# Fitting an antibody to the charged face of SdhE

The site on SdhE, an FAD assembly factor from Escherichia coli, posed a problem of mixed chemistry. Several arginines lay beside an acidic loop, with a tryptophan, a histidine and stretches of accessible backbone among them. An antibody Fv had to accommodate both kinds of charge and cover the rings without leaving buried polar groups unpartnered.

Target sequence: MDINNKARIHWACRRGMRELDISIMPFFEHEYDSLSDDEKRIFIRLLECDDPDLFNWLMNHGKPADAELEMMVRLIQTRNRERGPVAI

Starting Fv: VH: QVQLVQSGAEVKKPGASVKVSCKASGYTSTKQFINWVRQAPRQGLEWMGMIKPNSGGARYAQKFKDRVTMTRDTSTSTVYMELSSLRSEDTAVYYCARDDSPNGETGGLEYWGQGTLVTVSS VL: DIVMTQTPLSLSVTPGQPASISCRSSESLLVLDEFSYLYWYLHKPGQPPQLLIYLASNRASGVPDRFSGSGSGTDFTLKISRVEAEDVGVYYCMQSLQLPDTFGGGTKVEIK

The predicted pose of the binder on its target:
């Protein structure tokens, strides 16, 4: 997936689970343009993972074996925390 | 080639429940949303909710939230929509529809089932 | 919920003449200043709805080039350059920016 095709990437951020949608979509909308090209590629690769894995990792139930994916999960959590909670 | 095949027409009494099935065939991915859309007689289209089969994650329109449940059976590539506490205004054709692949370009409801008529009569 | 308002409610068109359908959303559908989550469907009698246009302006696979979509943000238009008998049905716009997905009220197109 092309790192510049933001329509495709934005659609891929829609997961249909509330916990994922309030984590991944706001991160993309607010933080993606500030990522390096390498970080953008890692984010896209994270979106290719299955929803149960993403849910578990973002809820701190385990972690990716891949170091780049682990870094991206932590980045998502950090940027979301620094920007502020989505209304729950 | 993706096909969505729905269960047959149903006649129900007010207060009953109905469970409509939608079976996907062809390219069987569990990562696309299956949406439910209905049309009452002489009315427009109305989105009810969606489910992602791989997670079972579902989202419902607020209007139906208390009466609708969407579930899946990944072993049979089938999703279900159950609507409870039926009223006469729930008489409609119910469609399942799938968005395109997560890597696709459309983002819209490209594949539709044939529709299931549910009639609620006293 | 985002309210989608279509005009006109119906069109009676002489075969071969153009038709134009308007759709307005109560909130902007524009994402990242780049694309709008706006879709057009045709619901022909006895068939399920058919996707015509995605992301405001892109024709779905197999849709004839006499159909075109335009607009951004809140104002969208579907045009049929030359209406044919097979184009009869009810046209709906839909937004998918916010859940619930919502449809316009529909525009019935019929041949005069």
């Amino acid at each position: 997936m092309d790192i510049n095709n933001k329509a495709r990437i934005h659609w891929a951020c829609r997961r249909g689970m509330r916990e994922l949608d309030i984590s991944i979509m706001p991160f993309f909308e607010h933080e993606y343009d500030s990522l390096s090209d390498d970080e953008k590629r890692i984010f896209i690769r994270l979106l290719e993972c299955d929803d149960p894995d993403l849910f578990n990792w973002l809820m701190n139930h385990g972690k990716p074996a891949d170091a780049e994916l682990e870094m991206m999960v932590r980045l998502i959590q950090t940027r979301n925390r620094e920007r502020g909670p989505v209304a729950i | 080639q993706v096909q969505l095949v729905q269960s047959g027409a149903e006649v129900k009494k007010p207060g009953a429940s109905v469970k409509v099935s939608c079976k996907a065939s062809g390219y069987t991915s569990t990562k696309q949303f299956i949406n439910w859309v209905r049309q009452a007689p002489r009315q427009g289209l109305e989105w009810m909710g969606m489910i992602k089969p791989n997670s079972g994650g579902a989202r419902y329109a607020q209007k139906f939230k208390d009466r609708v449940t969407m579930t899946r059976d990944t072993s049979t590539s089938t999703v279900y929509m159950e609507l409870s506490s039926l009223r006469s205004e729930d008489t409609a054709v119910y469609y399942c529809a799938r968005d395109d692949s997560p890597n696709g370009e459309t983002g819209g409801l490209e594949y539709w089932g044939q529709g299931t008529l549910v009639t609620v009569s006293s | 919920d985002i309210v989608m308002t279509q005009t006109p409610l119906s069109l009676s068109v002489t075969p071969g003449q153009p038709a134009s359908i308007s759709c307005r959303s109560s909130e902007s559908l524009l994402v990242l200043d780049e694309f709008s989550y706006l879709y057009w469907y045709l619901h022909k009698p006895g068939q399920p709805p058919q996707l015509l246009i995605y992301l405001a302006s892109n024709r779905a696979s197999g849709v004839p080039d006499r159909f075109s979509g335009s607009g951004s943000g809140t104002d969208f238009t579907l045009k049929i350059s030359r209406v044919e008998a097979e184009d009869v049905g009810v046209y709906y716009c839909m937004q998918s920016l916010q859940l619930p997905d919502t449809f316009g009220g529909g525009t019935k197109v019929e041949i005069k």

Every structure and binding outcome here was computed, and none was measured. Numbering runs sequentially along each chain.

In the starting model, light-chain F35, Y37 and S96 lay along the target helix bearing H10 and W11. Heavy-chain F33 covered the target loop from R14 to G16, while heavy-chain K31, K52 and R59 formed salt bridges with target D50, D51 and D21, respectively. This design served as the first lead.

## Around the tryptophan and the acidic loop

The first mutant combined heavy-chain G to Y at position 104 and E to Q at position 105 with light-chain S to D at position 96. In the modelled complex, it bound less favorably than the current lead. Light-chain S96 had rested against target W11 and hydrogen-bonded through its backbone to R14, and both heavy-chain residues had been near target R8. No reliable pose emerged for the mutant. A carboxylate beside the indole may have been costly, but the replacements could not be separated.

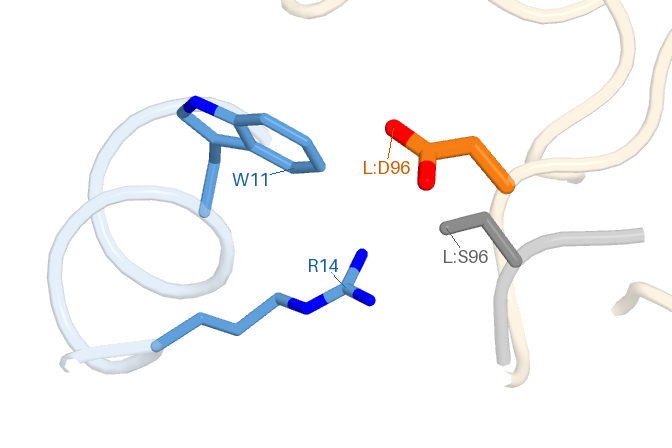
Light-chain S to D at position 96 beside target W11 and R14, with the old side chain gray, the new one orange and the target residues blue. Each close-up shows one of several predicted models, with close polar atoms joined by dashes; only those that persist from model to model count as bonds in the text.

With heavy-chain N to D at position 54, E to L at position 105 and T to G at position 106, the next mutant likely ranked above the current lead as a binder. In CDR-H2, N54 had only grazed target D50 and D51. The aspartate settled against both and against P52, and hydrogen-bonded to the backbone of D51, which perhaps outweighed the nearby like charges. In CDR-H3, L105 gave up the contact with target R8, and G106 just reached W11. All three replacements were carried forward.

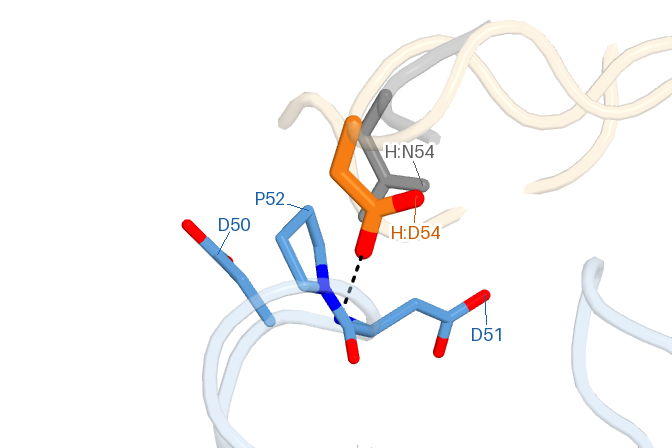
Heavy-chain N to D at position 54, with target D50, D51 and P52.

After heavy-chain G to N at position 57, together with light-chain Y to N at position 37 and D to F at position 101, the predicted interaction was essentially undisturbed. Light-chain N37 lost the tyrosine's hydrogen bond to target H10 and its packing against H10 and W11. Meanwhile, light-chain F101 reached W11, which the aspartate had not, and heavy-chain N57 lay against target G16 and M17. Gains and losses may have cancelled, and the lead stayed as it was.

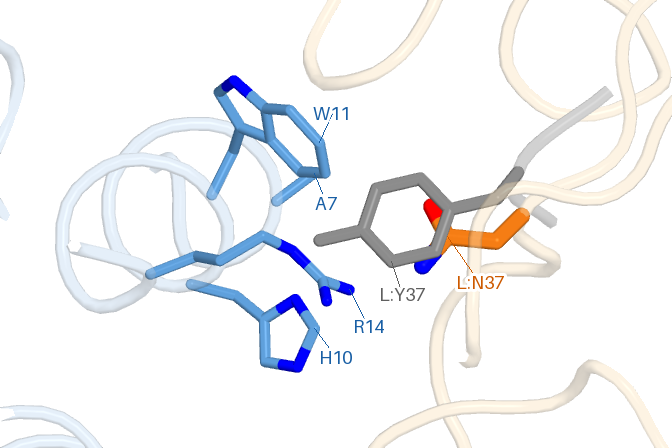
Light-chain Y to N at position 37, with target A7, H10, W11 and R14.

## The heavy-chain loops

For heavy-chain D to L at position 54, G to L at position 57 and G to W at position 107, predicted binding was sharply down. Leucine could not make the aspartate's hydrogen bond, and the glycines had sat close to target G16 and W11, where bulky groups might not fit. With no dependable pose for the mutant, both explanations remained conjecture.

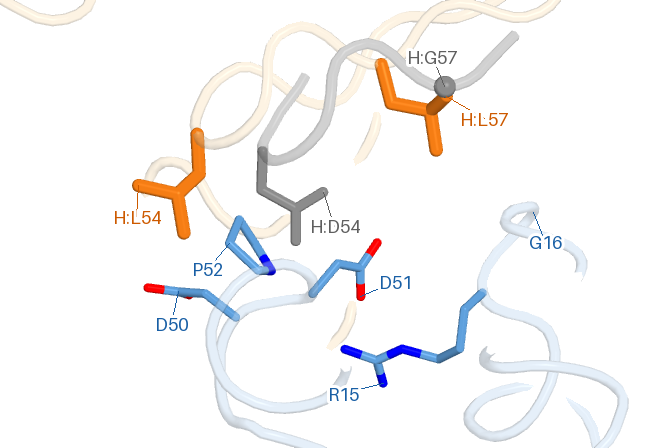
Heavy-chain D to L at position 54 and G to L at position 57, with target R15, G16, D50, D51 and P52.

Heavy-chain G to N at position 57 on its own was, in a word, neutral in the prediction. Where glycine had skimmed target G16, asparagine hydrogen-bonded to that residue's backbone and leaned on M17. However, the salt bridge from heavy-chain R59 to target D21 disappeared, as did the packing of heavy-chain S55 on target M17 and P52. It looked like an even trade, and the replacement was not kept.

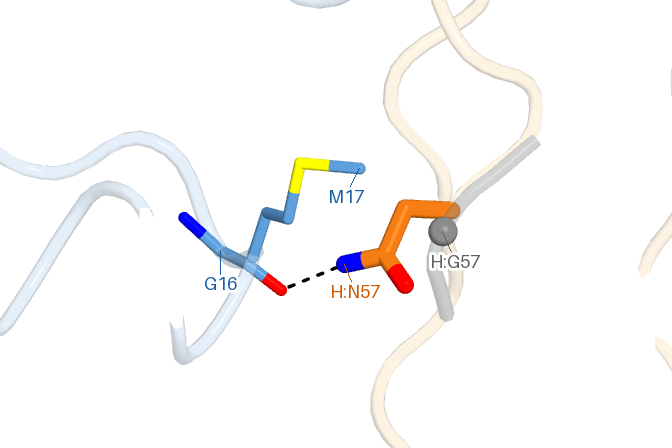
Heavy-chain G to N at position 57, with target G16 and M17.

Another mutant carried heavy-chain S to D at position 101 and N to S at position 103, plus light-chain Q to K at position 98. In the modelled complex, it bound more favorably than the current lead and took its place. Heavy-chain S103 made a backbone hydrogen bond to target R8, which the asparagine had only brushed. Heavy-chain D101 lost the serine's faint contact with target W11, and neither it nor light-chain K98 had a consistent partner. Negative charge in CDR-H3 plausibly suited the nearby arginine, although no single replacement could be credited.

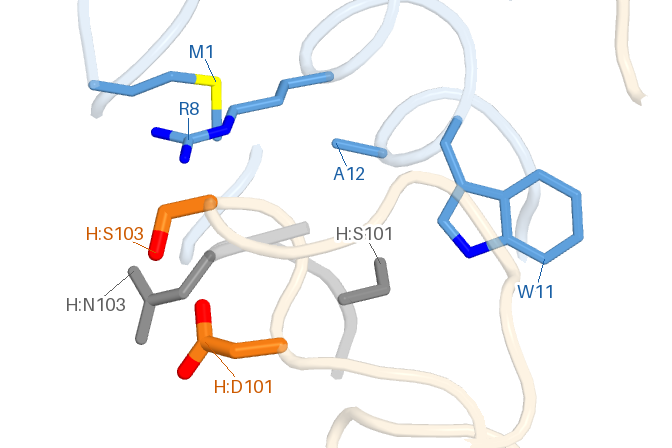
Heavy-chain S to D at position 101 and N to S at position 103, with target M1, R8, W11 and A12.

With heavy-chain P to L at position 53 and G to N at position 57, and light-chain D to F at position 101, the binder likely ranked alongside the current lead. Heavy-chain position 53 stayed out of contact, while N57 met target M17 and light-chain F101 again found W11. Against that, heavy-chain K31 lost its packing on target C49 and D50. None of these replacements was retained.

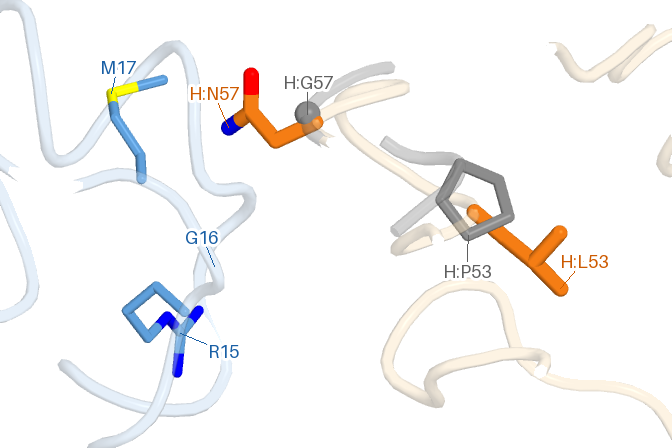
Heavy-chain G to N at position 57 and P to L at position 53, with target R15, G16 and M17.

## The light-chain aromatics and the flanking salt bridges

Owing to heavy-chain K to M at position 31 and R to E at position 59, with light-chain Y to W at position 37, the predicted interaction was severely undermined. The heavy-chain replacements removed the positive partners of target D50 and D21, and the tryptophan put a larger ring where tyrosine had fitted against target H10 and W11. Any of these could have hurt, and the mutant's pose was too uncertain to say which.

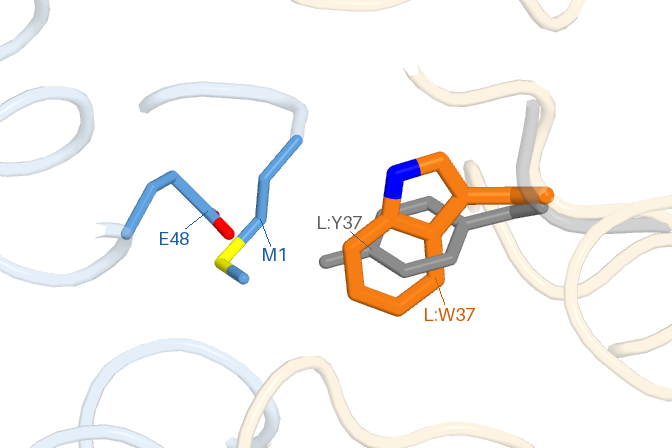
Light-chain Y to W at position 37, with the old binder laid onto the new pose and target M1 and E48 drawn.

For light-chain Y to N at position 37 alone, the computed call was that binding went down. The short amide scarcely reached target H10, losing the hydrogen bond and the ring packing on H10 and W11, and light-chain S96 also came off W11. This isolated the tyrosine's value. It also suggested that the accompanying replacements had compensated in the earlier neutral mutant, although that one was built on a different lead.

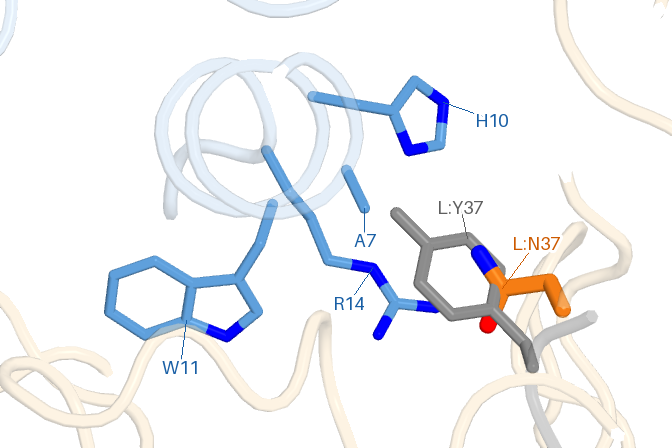
Light-chain Y to N at position 37, beside target A7, H10, W11 and R14.

Heavy-chain K to H at position 31, with light-chain F to L at position 35 and Y to W at position 37, was in short predicted to be much worse. Histidine, shorter and mostly uncharged, was probably a poor substitute in the salt bridge to target D50. Light-chain F35 had covered target K6, A7 and H10, so both aromatic contacts with that helix changed at once. No trustworthy pose was available to apportion the damage.

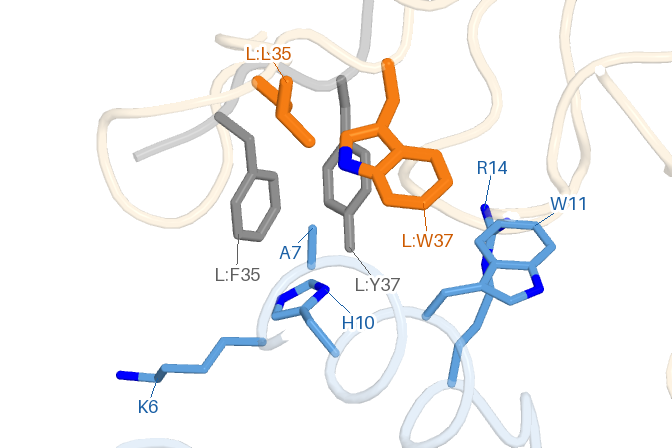
Light-chain Y to W at position 37 and F to L at position 35, with target K6, A7, H10, W11 and R14.

## Polar contacts from CDR-H2, CDR-L3 and CDR-H3

Heavy-chain D to N at position 54 restored the starting residue, and in the modelled complex this mutant bound less favorably than the current lead. Asparagine still touched target D51 but lost the hydrogen bond to its backbone, and heavy-chain K31 lost its packing along target E48, C49 and D50. Aspartate itself was therefore preferred despite its acidic neighbors, perhaps because it seated the heavy chain more closely on this loop.

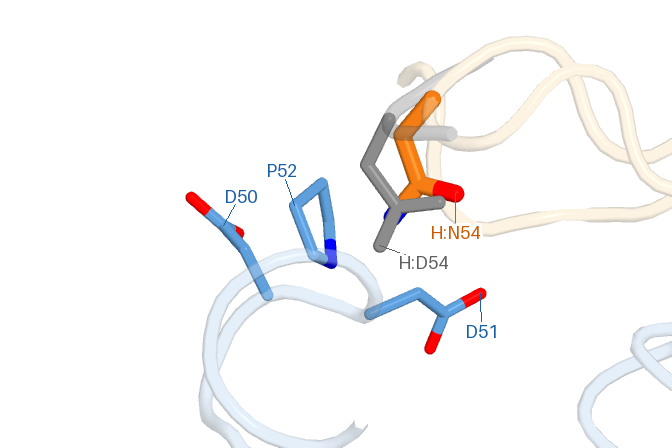
Heavy-chain D to N at position 54, with target D50, D51 and P52.

With light-chain L to E at position 97, the binder likely ranked above the current lead, and the replacement was carried forward. Leucine and glutamate made the same backbone hydrogen bond from CDR-L3 to target R14, so the contacts did not explain the gain. Longer-range attraction to the arginine was one possibility.

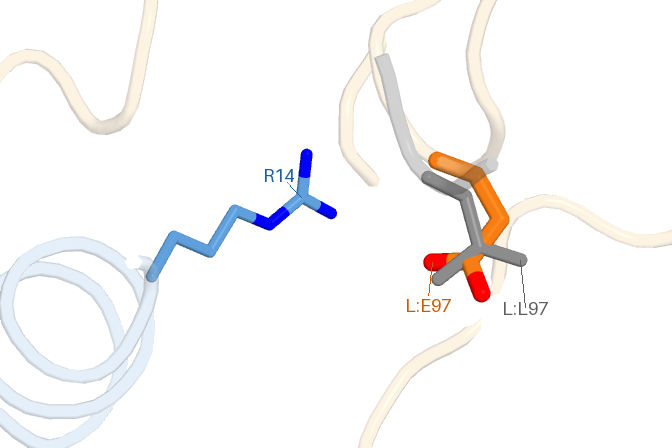
Light-chain L to E at position 97, with target R14.

Following heavy-chain G to N at position 57 and A to T at position 58, with light-chain D to F at position 101, the predicted interaction was weakened. The asparagine and phenylalanine picked up target M17 and W11 as before, and heavy-chain position 58 remained without a partner. Heavy-chain K52, D54 and S55 each lost some packing, so CDR-H2 may have shifted. The threonine was a suspect, but it was never tested alone.

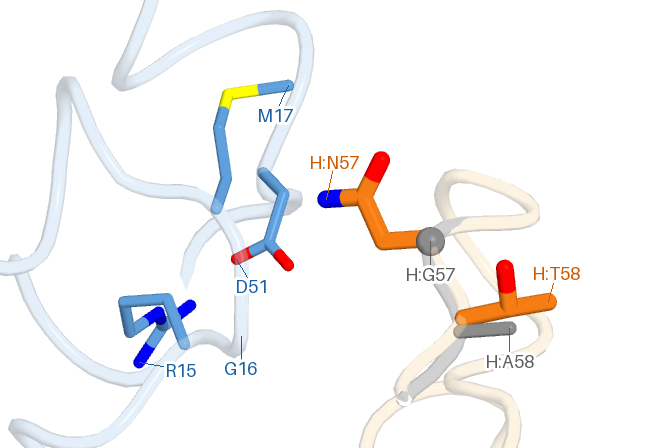
Heavy-chain G to N at position 57 and A to T at position 58, with target R15, G16, M17 and D51.

For heavy-chain D to V at position 99, G to E at position 104 and G to V at position 107, expected binding was down. Heavy-chain V99 merely rested against target W11, where the aspartate had made a hydrogen bond, and E104 and V107 hardly engaged target R8. Light-chain E97 also lost its backbone bond to target R14. The indole may have needed a polar partner, or the loop its glycines.

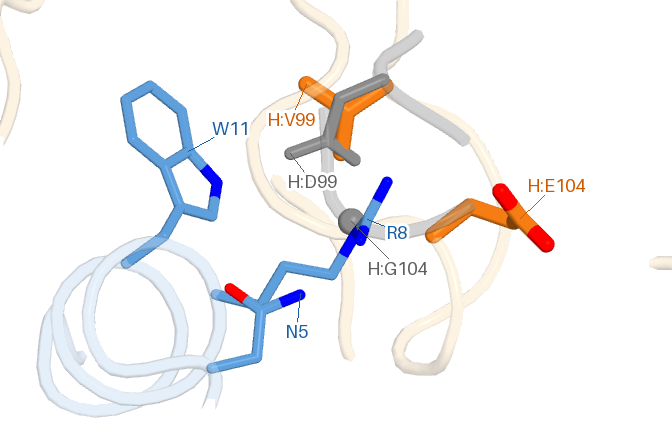
Heavy-chain D to V at position 99 and G to E at position 104, with target N5, R8 and W11.

The prediction for heavy-chain D to N at position 54, G to N at position 57 and P to E at position 102 was, in a word, worse. Heavy-chain E102 preserved the proline's backbone hydrogen bond to target R8, but both asparagines made only glancing contacts, and the bond to the target D51 backbone was gone. This agreed with the lone reversion at position 54.

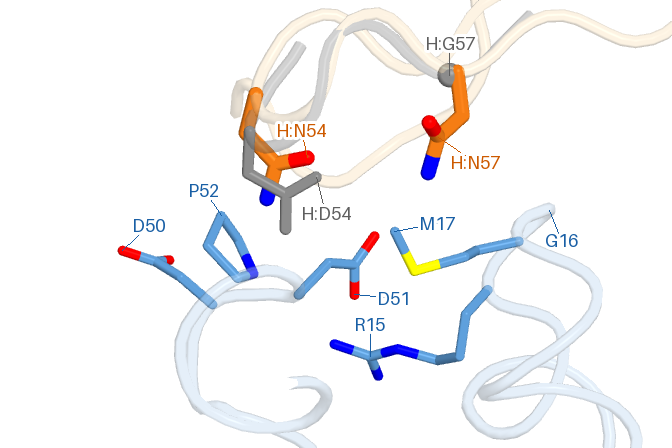
Heavy-chain D to N at position 54 and G to N at position 57, with target R15, G16, M17, D50, D51 and P52.

## The whole interface

The best design overall was the lead that acquired light-chain E97. It also carried light-chain K98 and heavy-chain D54, D101, S103, L105 and G106. It was predicted to bind far better than the starting Fv, with moderate confidence in the interface, and in this model heavy-chain D101 formed a salt bridge with target R8.

Final Fv: VH: QVQLVQSGAEVKKPGASVKVSCKASGYTSTKQFINWVRQAPRQGLEWMGMIKPDSGGARYAQKFKDRVTMTRDTSTSTVYMELSSLRSEDTAVYYCARDDDPSGLGGGLEYWGQGTLVTVSS VL: DIVMTQTPLSLSVTPGQPASISCRSSESLLVLDEFSYLYWYLHKPGQPPQLLIYLASNRASGVPDRFSGSGSGTDFTLKISRVEAEDVGVYYCMQSEKLPDTFGGGTKVEIK

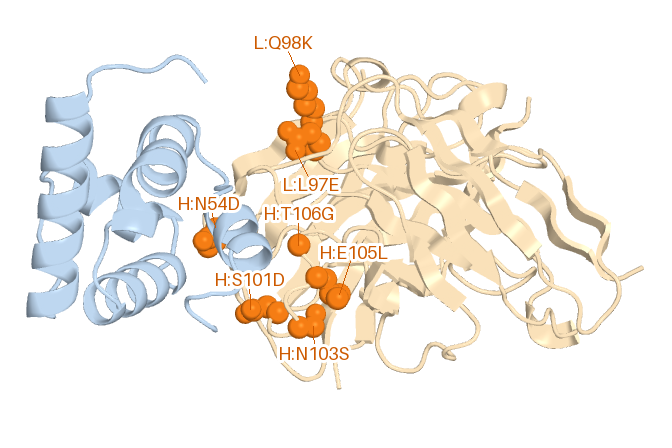
The whole final complex, with the target pale blue, the binder pale orange and the side chains that differ from the start as orange spheres.

Along the target helix, the predictions favored tyrosine at light-chain position 37, supplying both a ring and a hydrogen bond to target H10. Less directly, they supported an aromatic at light-chain position 35 and aspartates at heavy-chain positions 99 and 101, facing target W11 and R8. Single replacements supported glutamate at light-chain position 97, near target R14, and aspartate at heavy-chain position 54, against the acidic loop's backbone. Every lead also kept heavy-chain F33 over the central target loop and positive residues at heavy-chain positions 31, 52 and 59, though none was tested alone.

The predictions disfavored asparagine at light-chain position 37 or heavy-chain position 54, and extra contacts from heavy-chain N57 or light-chain F101 brought no net gain. Above all, they argued against combinations that introduced a bulky tryptophan while removing a charged side chain from the target's acidic loop.